# Nanobody mutants against a Caulobacter protein

The target was the light-independent protochlorophyllide reductase subunit B-like C-terminal domain-containing protein from Caulobacter.

Target sequence: MVETPKPLDEVDWAEAAEHLVGMFPGASLGQVVARAEAAAVTLDQMGMTREAESMRRAAAYVRRHRMN

Starting nanobody, numbered sequentially: EVQLVESGGGLVQAGGSLRLSCAASGFTISDQLIGWYRQAPGKQRVVVASILSSGNTNYANSVKGRFTISRDNAKNTVYLQMNSLKPEDTAVYYCARLVERNFVFFFSWGQGTQVTVSS

Here is the predicted structure of the unmutated complex.
């Protein structure tokens, strides 16, 4: 079953950012952001611009909050 | 538990062919976006080909007409048929699945297989 994507403005980006950080245990926050931004570049190359934007928003949330 | 294992790489002469395999375990490939990527020495990993759950395919311009991505759902395996190989195709080839959770997307990579095309 293919689900229709949720509008990005409705996403809880704080929750998404927590999941992003949790996917890379042991990585610094800078490394997590770098990996997310690299993934966004790849997604753009594949023509998946909405998914790339989702990754950029999650990474931006991590960067903006500067989690220690 | 979840694994992607690439195979089929090797040394070939320019103009030759290779078929790469990406065997998946711990998940079902038919529900996933699976792609082939390559990384030449000193360069970034770039997408070569992808296949969506729908079966739709996408190719980098440099490989269109020469490479074909396909899948065999019964074997839970994705293939890359590489024809008319050029020295510029020399790289480590990786397969990956795109994983999505809570609007976060990342690639789950295999370990890679070396392809070397001699002139």
């Amino acid at each position: 079953m293919v689900e229709t994507p949720k509008p990005l403005d409705e996403v809880d980006w704080a929750e998404a950012a927590e999941h992003l950080v949790g996917m890379f245990p042991g990585a610094s926050l800078g490394q997590v952001v770098a990996r997310a931004e690299a993934a966004a570049v790849t997604l753009d190359q594949m023509g998946m611009t909405r998914e790339a934007e989702s990754m950029r928003r999650a990474a931006a949330y991590v960067r903006r909050h500067r989690m220690n | 538990e979840v694994q992607l294992v690439e195979s089929g790489g090797g040394l070939v002469q320019a103009g030759g062919s290779l078929r790469l395999s990406c065997a998946a375990s711990g998940f079902t490939i038919s529900d996933q976006l699976i792609g082939w990527y390559r990384q030449a020495p000193g360069k970034q990993r770039v997408v070569v080909a992808s296949i969506l759950s729908s079966g739709n395919t996408n190719y980098a311009n440099s490989v269109k007409g020469r490479f074909t991505i396909s899948r065999d759902n019964a074997k839970n395996t994705v293939y890359l048929q590489m024809n008319s190989l050029k020295p510029e195709d020399t790289a480590v080839y990786y397969c990956a699945r795109l994983v999505e959770r809570n609007f976060v997307f990342f690639f789950s990579w295999g370990q890679g297989t070396q392809v070397t095309v001699s002139s």

All structures and binding effects described here were computed, and none was tested by experiment.

## CDR1 and the target's methionines

The first mutant carried L33A, at a CDR1 leucine that lay against target Met46 and Met48. The predicted effect on target engagement was a large improvement, and this mutant became the incumbent, the design to beat. Ala33 touched only Met48, but binder Val47, Ser50 and Leu52 gained contacts with target Thr42, Met46 and Met48, respectively. The smaller side chain probably let the surrounding surface settle closer.

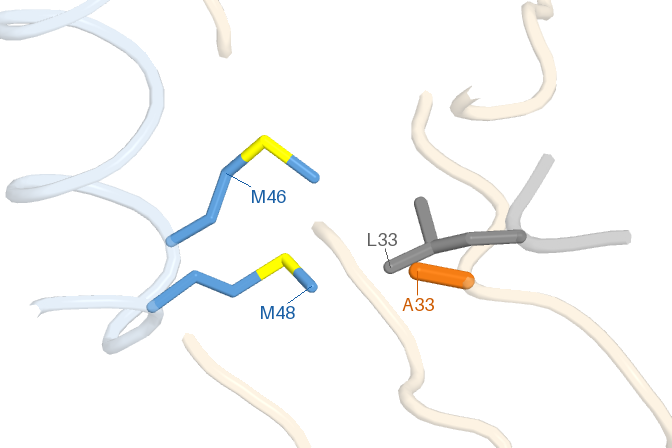
L33A beside target Met46 and Met48, with the old side chain in gray, the new one in orange and target residues in blue. These views use one predicted model apiece and draw its polar contacts as dashes; the text follows the consensus of the predictions, so the two can differ.

## CDR3 and adjoining CDR2 positions

V104G removed a CDR3 side chain that nestled among target Ala16, His19, Leu20 and Met55. Incorporating it was predicted to reduce affinity sharply, so Val104 stayed. The mutant could not be placed reliably on the target. Glycine presumably left this largely hydrophobic patch unfilled and made the loop more flexible.

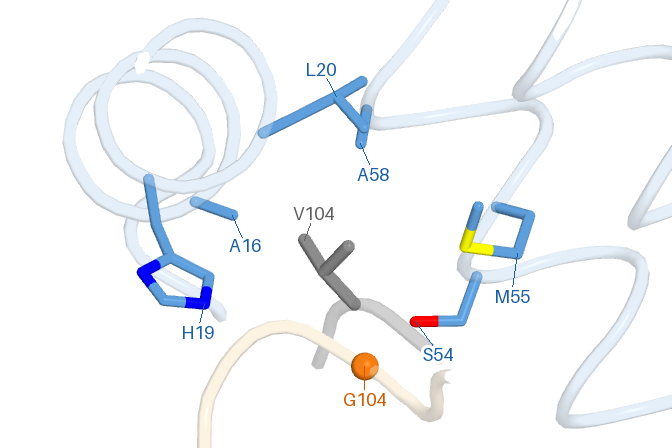
V104G overlaid on the earlier pose, among target Ala16, His19, Leu20 and Met55.

R101N replaced an arginine that rested on target His19. In the binder, this swap was predicted to be on par with the incumbent and was not adopted. Asn101 still touched His19, suggesting that the contact needed neither arginine's length nor its charge.

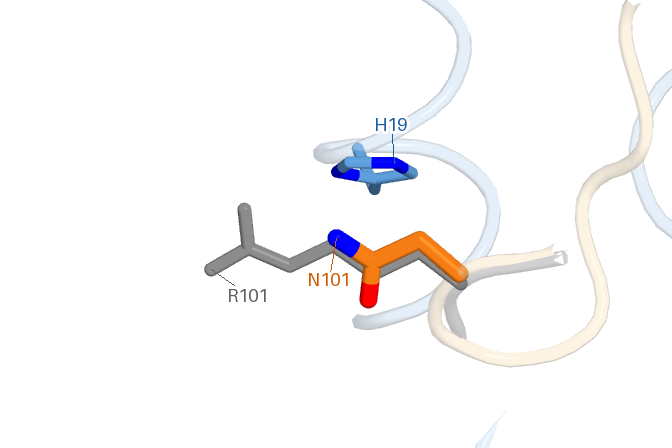
R101N next to target His19.

N58S, L98Q and F105N came together. Binder Asn58 had hydrogen-bonded to the backbone of target Met46, Leu98 had touched target Leu43 and Met48, and Phe105 had lain against target Glu51, Ser54 and Met55. With these swaps engineered in, the nanobody was expected to be a far looser partner, and they were dropped. Ser58 only grazed the target, Gln98 lost Leu43, and Asn105 lost Ser54 while gaining Leu43 and a hydrogen bond to the Glu51 backbone. Polar amides may have suited this greasy surface poorly, though no swap was tested alone.

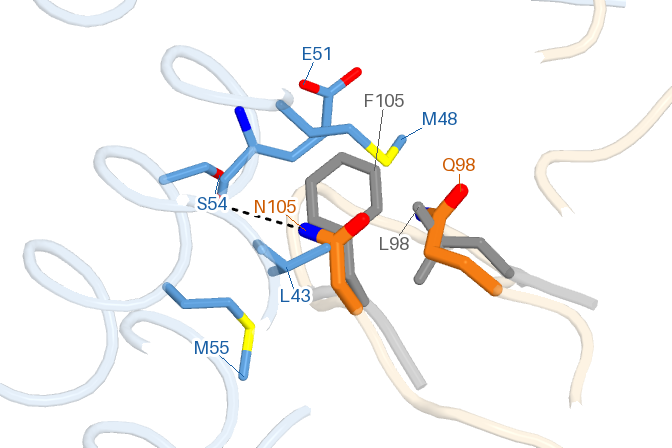
F105N and L98Q with target Leu43, Met48, Glu51, Ser54 and Met55.

F106T exchanged a ring that contacted target His19 and Met23. Modeled target engagement was comparable to that of the incumbent, which kept Phe106. Thr106 held on to Met23 alone, so the ring's reach toward His19 apparently added little.

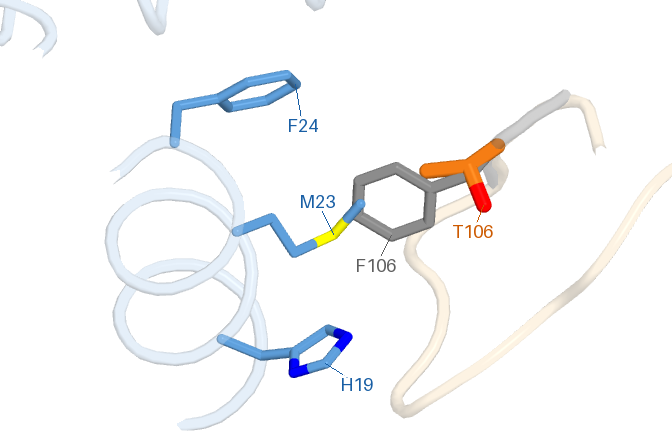
F106T near target His19, Met23 and Phe24.

L98T shortened the leucine that met target Leu43 and Met48. Incorporating it was predicted to boost affinity, and the mutant became the incumbent. Thr98 retained only Met48, while binder Phe107 gained target Ala39 and lost Met46. The smaller residue may have let Phe107 seat better, although the contacts gave no clear explanation.

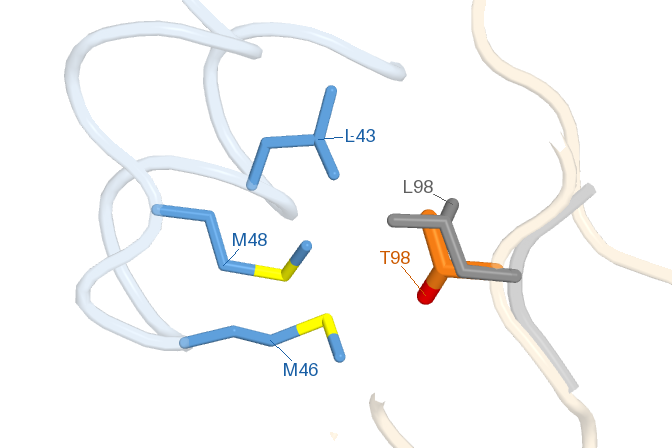
L98T with target Leu43, Met46 and Met48.

S50M, T98D and R101H altered residues that touched target Met46, Met48 and His19, respectively. The result was predicted to be a much poorer binder than the incumbent and was set aside. No dependable binding orientation emerged. A carboxylate beside Met48 or crowding at binder position 50 could have been responsible, as could the histidine.

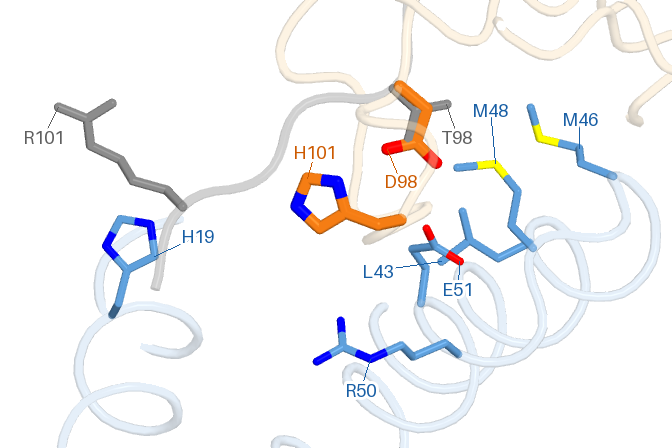
R101H and T98D overlaid on the earlier pose, with target His19, Leu43, Met46 and Met48.

## The middle of CDR3

F103G removed a ring that sat against target Lys6, Val11 and Trp13, at a residue whose backbone hydrogen-bonded to target Ser54. Built with this swap, the nanobody was expected to be a much looser partner, and Phe103 stayed. Gly103 preserved the hydrogen bond but none of the ring's packing, and binder Asn102 lost target His19. The backbone bond alone seemed insufficient to anchor this part of the loop.

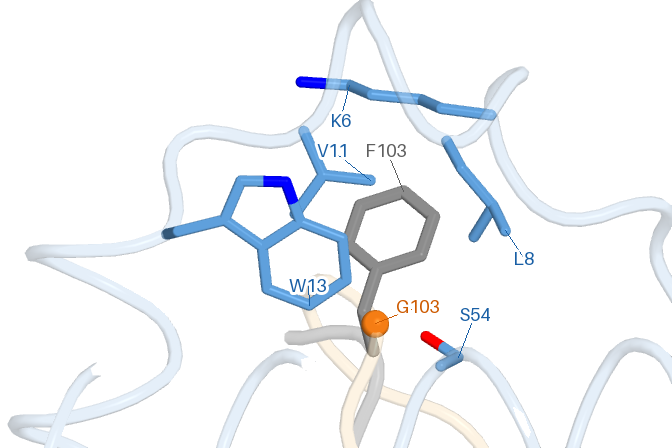
F103G with target Lys6, Val11, Trp13 and Ser54.

R101T again replaced the arginine lying on target His19. Predicted target engagement fell far below that of the incumbent, which was retained. The mutant had no reliable pose, so contacts could not explain why threonine failed where asparagine had been tolerated. Its branching near the backbone may have disturbed the loop, although asparagine had been tried before L98T was present.

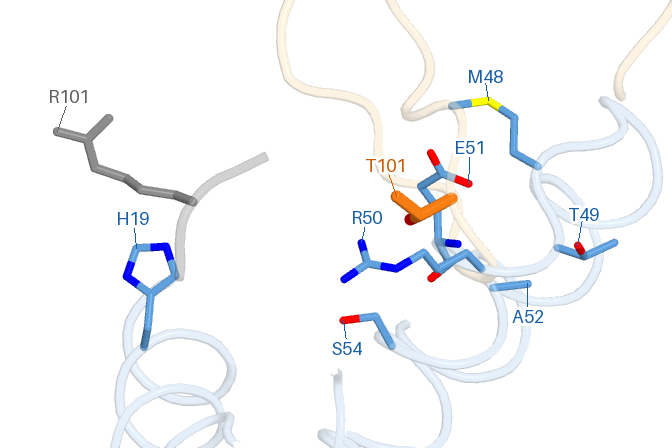
R101T overlaid on the earlier pose, with target His19 and the stretch from Met48 to Ala52.

F103E, F105L and F107Y changed three binder rings. The first had faced target Lys6, Val11 and Trp13; the second Leu43, Glu51, Ser54 and Met55; and the third Ala39, Thr42 and Leu43. Incorporating the set was predicted to reduce affinity greatly, and it was discarded. The complex could not be modeled with confidence. Lost aromatic packing at binder positions 103 and 105 was a plausible cause, but the individual effects were unresolved.

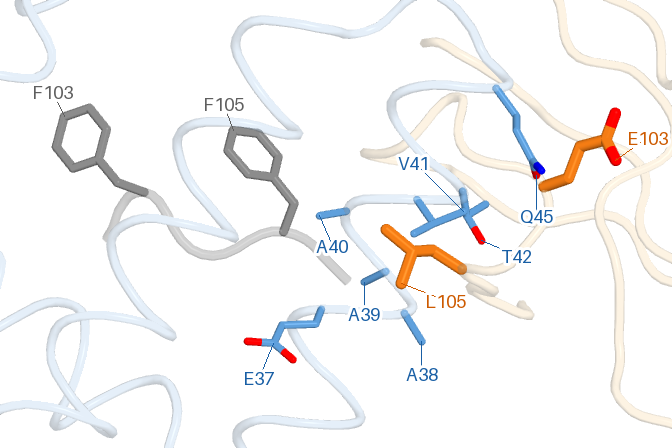
F103E and F105L overlaid on the earlier pose, with target Glu37 through Thr42 and Gln45.

N102K, F103H and F105Y altered two of the same rings, along with an asparagine that touched target His19. This mutant was predicted to be a better binder than the incumbent and replaced it. Lys102 kept His19 and formed a salt bridge with target Glu15. His103 lost target Lys6 but retained Val11, Trp13 and the backbone bond to Ser54, while Tyr105 preserved its predecessor's contacts. Adding a charge pair while keeping both positions aromatic may have helped, but the gain belonged to the set as a whole.

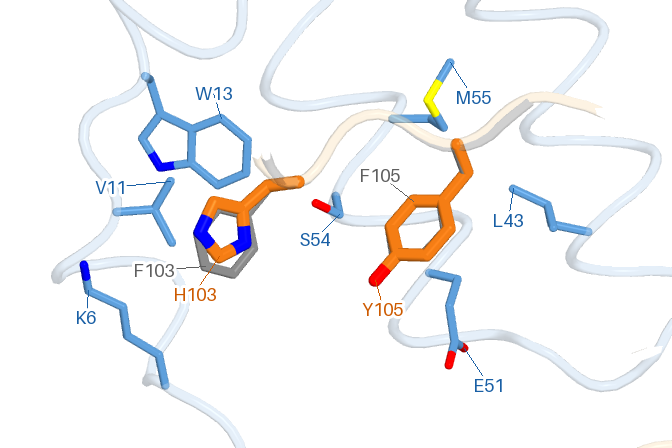
F105Y and F103H with target Val11, Trp13, Leu43, Glu51, Ser54 and Met55.

K102G removed the lysine that paired with target Glu15 and touched His19. With glycine engineered in, the nanobody was expected to be an essentially unchanged partner, and Lys102 remained. Gly102 merely brushed target Ala16 and His19. Binder Arg101 and Val104 also lost His19, and Tyr105 lost target Ser54. The salt bridge therefore seemed to contribute little, as is common for charge pairs exposed to water.

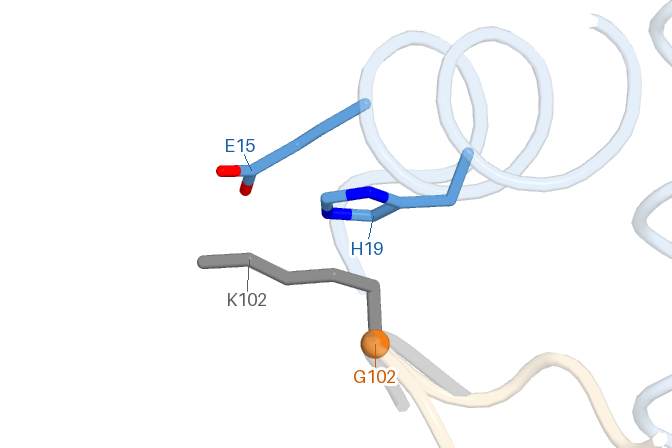
K102G beside target Glu15 and His19.

## CDR2 and the hydrophobic stretch of CDR3

L52R replaced a CDR2 leucine that leaned on target Met48. Computed target engagement was comparable to the incumbent's, so Leu52 stayed. Arg52 reached target Gly47 as well as Met48, but binder Asn58 lost its hydrogen bond to the Met46 backbone and binder Thr98 lost Met48. These changes may have offset one another.

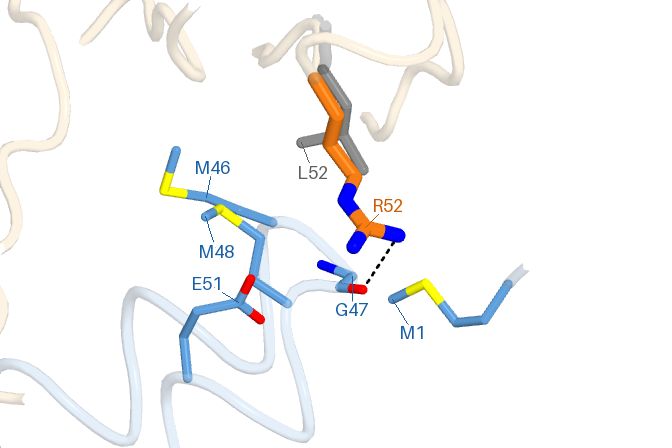
L52R near target Met46, Gly47 and Met48.

R101Q, Y105W and F106I were combined next. The arginine had touched target His19, the tyrosine Leu43, Glu51, Ser54 and Met55, and the phenylalanine Met23. Incorporating them was predicted to lower affinity substantially, and none was kept. Gln101 hydrogen-bonded to His19 and Ile106 retained Met23, but Trp105 lost Leu43 and binder Val47 lost target Thr42. Tryptophan may have been too bulky for its site, though the other swaps could not be excluded as causes.

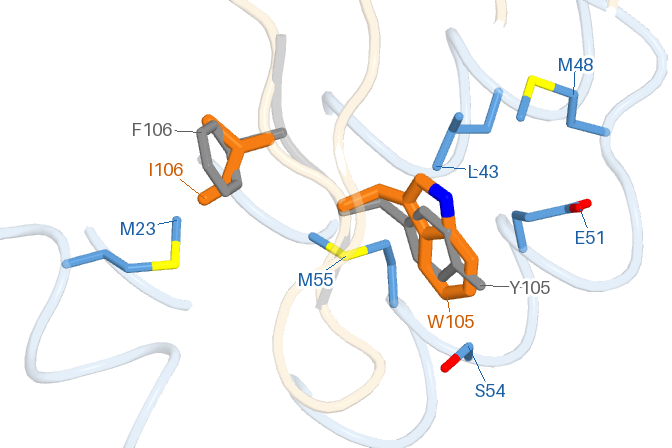
Y105W and F106I with target Met23, Leu43, Glu51, Ser54 and Met55.

L52M, Y105I and F106L changed the leucine on target Met48, the tyrosine spanning target Leu43 and Met55, and the phenylalanine on target Met23. The mutant was predicted to be a far poorer binder than the incumbent and was rejected. It adopted a different pose, in which Met52 made no consistent contact and Ile105 only skimmed target Glu51 and Ser54. Leu106 instead met target His19, Leu20, Met23, Ser54 and Met55. Losing the ring at position 105 may have let the loop slip out of register.

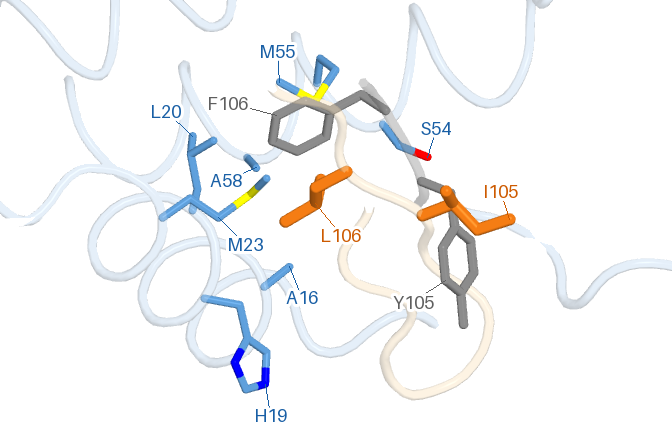
F106L and Y105I, with the old binder overlaid on the new pose, near target His19, Leu20, Met23, Ser54 and Met55.

S50F, V104K and F107E replaced the serine on target Met46, the valine among target Ala16, His19, Leu20 and Met55, and the ring on target Ala39, Thr42 and Leu43. So engineered, the nanobody was expected to be a much looser partner, and the incumbent stood. No trustworthy pose was obtained. Placing charges on two mostly nonpolar patches was probably costly, and Phe50 may have added crowding.

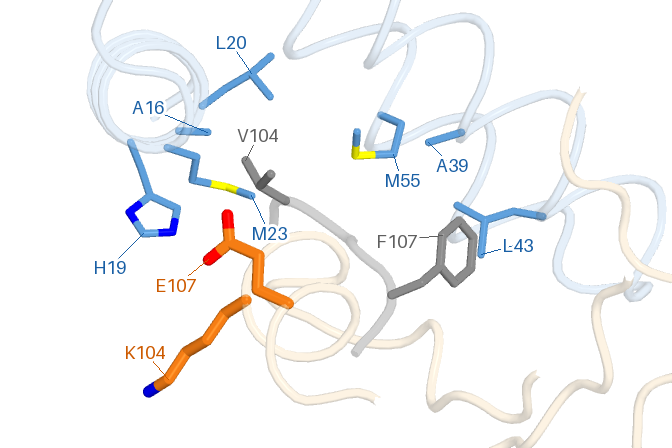
V104K and F107E overlaid on the earlier pose, with target Ala16, Leu20, Ala39, Leu43 and Met55.

## The interface as a whole

The best design overall carried L33A, L98T, N102K, F103H and F105Y. It was predicted to bind far better than the starting nanobody, through a confidently modeled interface.

Final sequence: EVQLVESGGGLVQAGGSLRLSCAASGFTISDQAIGWYRQAPGKQRVVVASILSSGNTNYANSVKGRFTISRDNAKNTVYLQMNSLKPEDTAVYYCARTVERKHVYFFSWGQGTQVTVSS

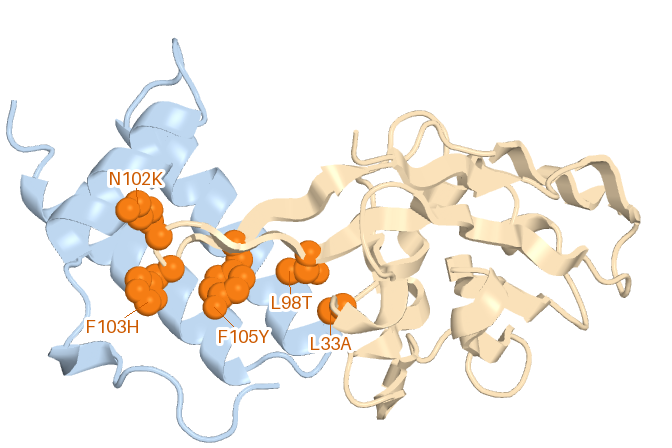
The final complex, with the target in pale blue, the binder in pale orange and side chains that differ from the start as orange spheres.

The predictions favored a binder that gripped the target's helices mainly through nonpolar and aromatic CDR3 side chains. The clearest needs were a ring at position 103 against target Val11 and Trp13, and a compact hydrophobic residue at 104 against target Leu20 and Met55. Combined swaps pointed less directly to phenylalanine or tyrosine at 105 and phenylalanine at 107, both beside target Leu43. Around target Met46 and Met48, alanine at 33 and threonine at 98 were preferred to leucine, with CDR2 and the framework supplying neighboring contacts.

Binder positions 52, 102 and 106 each tolerated a very different side chain, whereas 101 accepted asparagine but not threonine. The predictions argued against glycine at 103 or 104. More tentatively, they also disfavored charges at 98, 103, 104 or 107, bulk at 50, and tryptophan or nonaromatic residues at 105.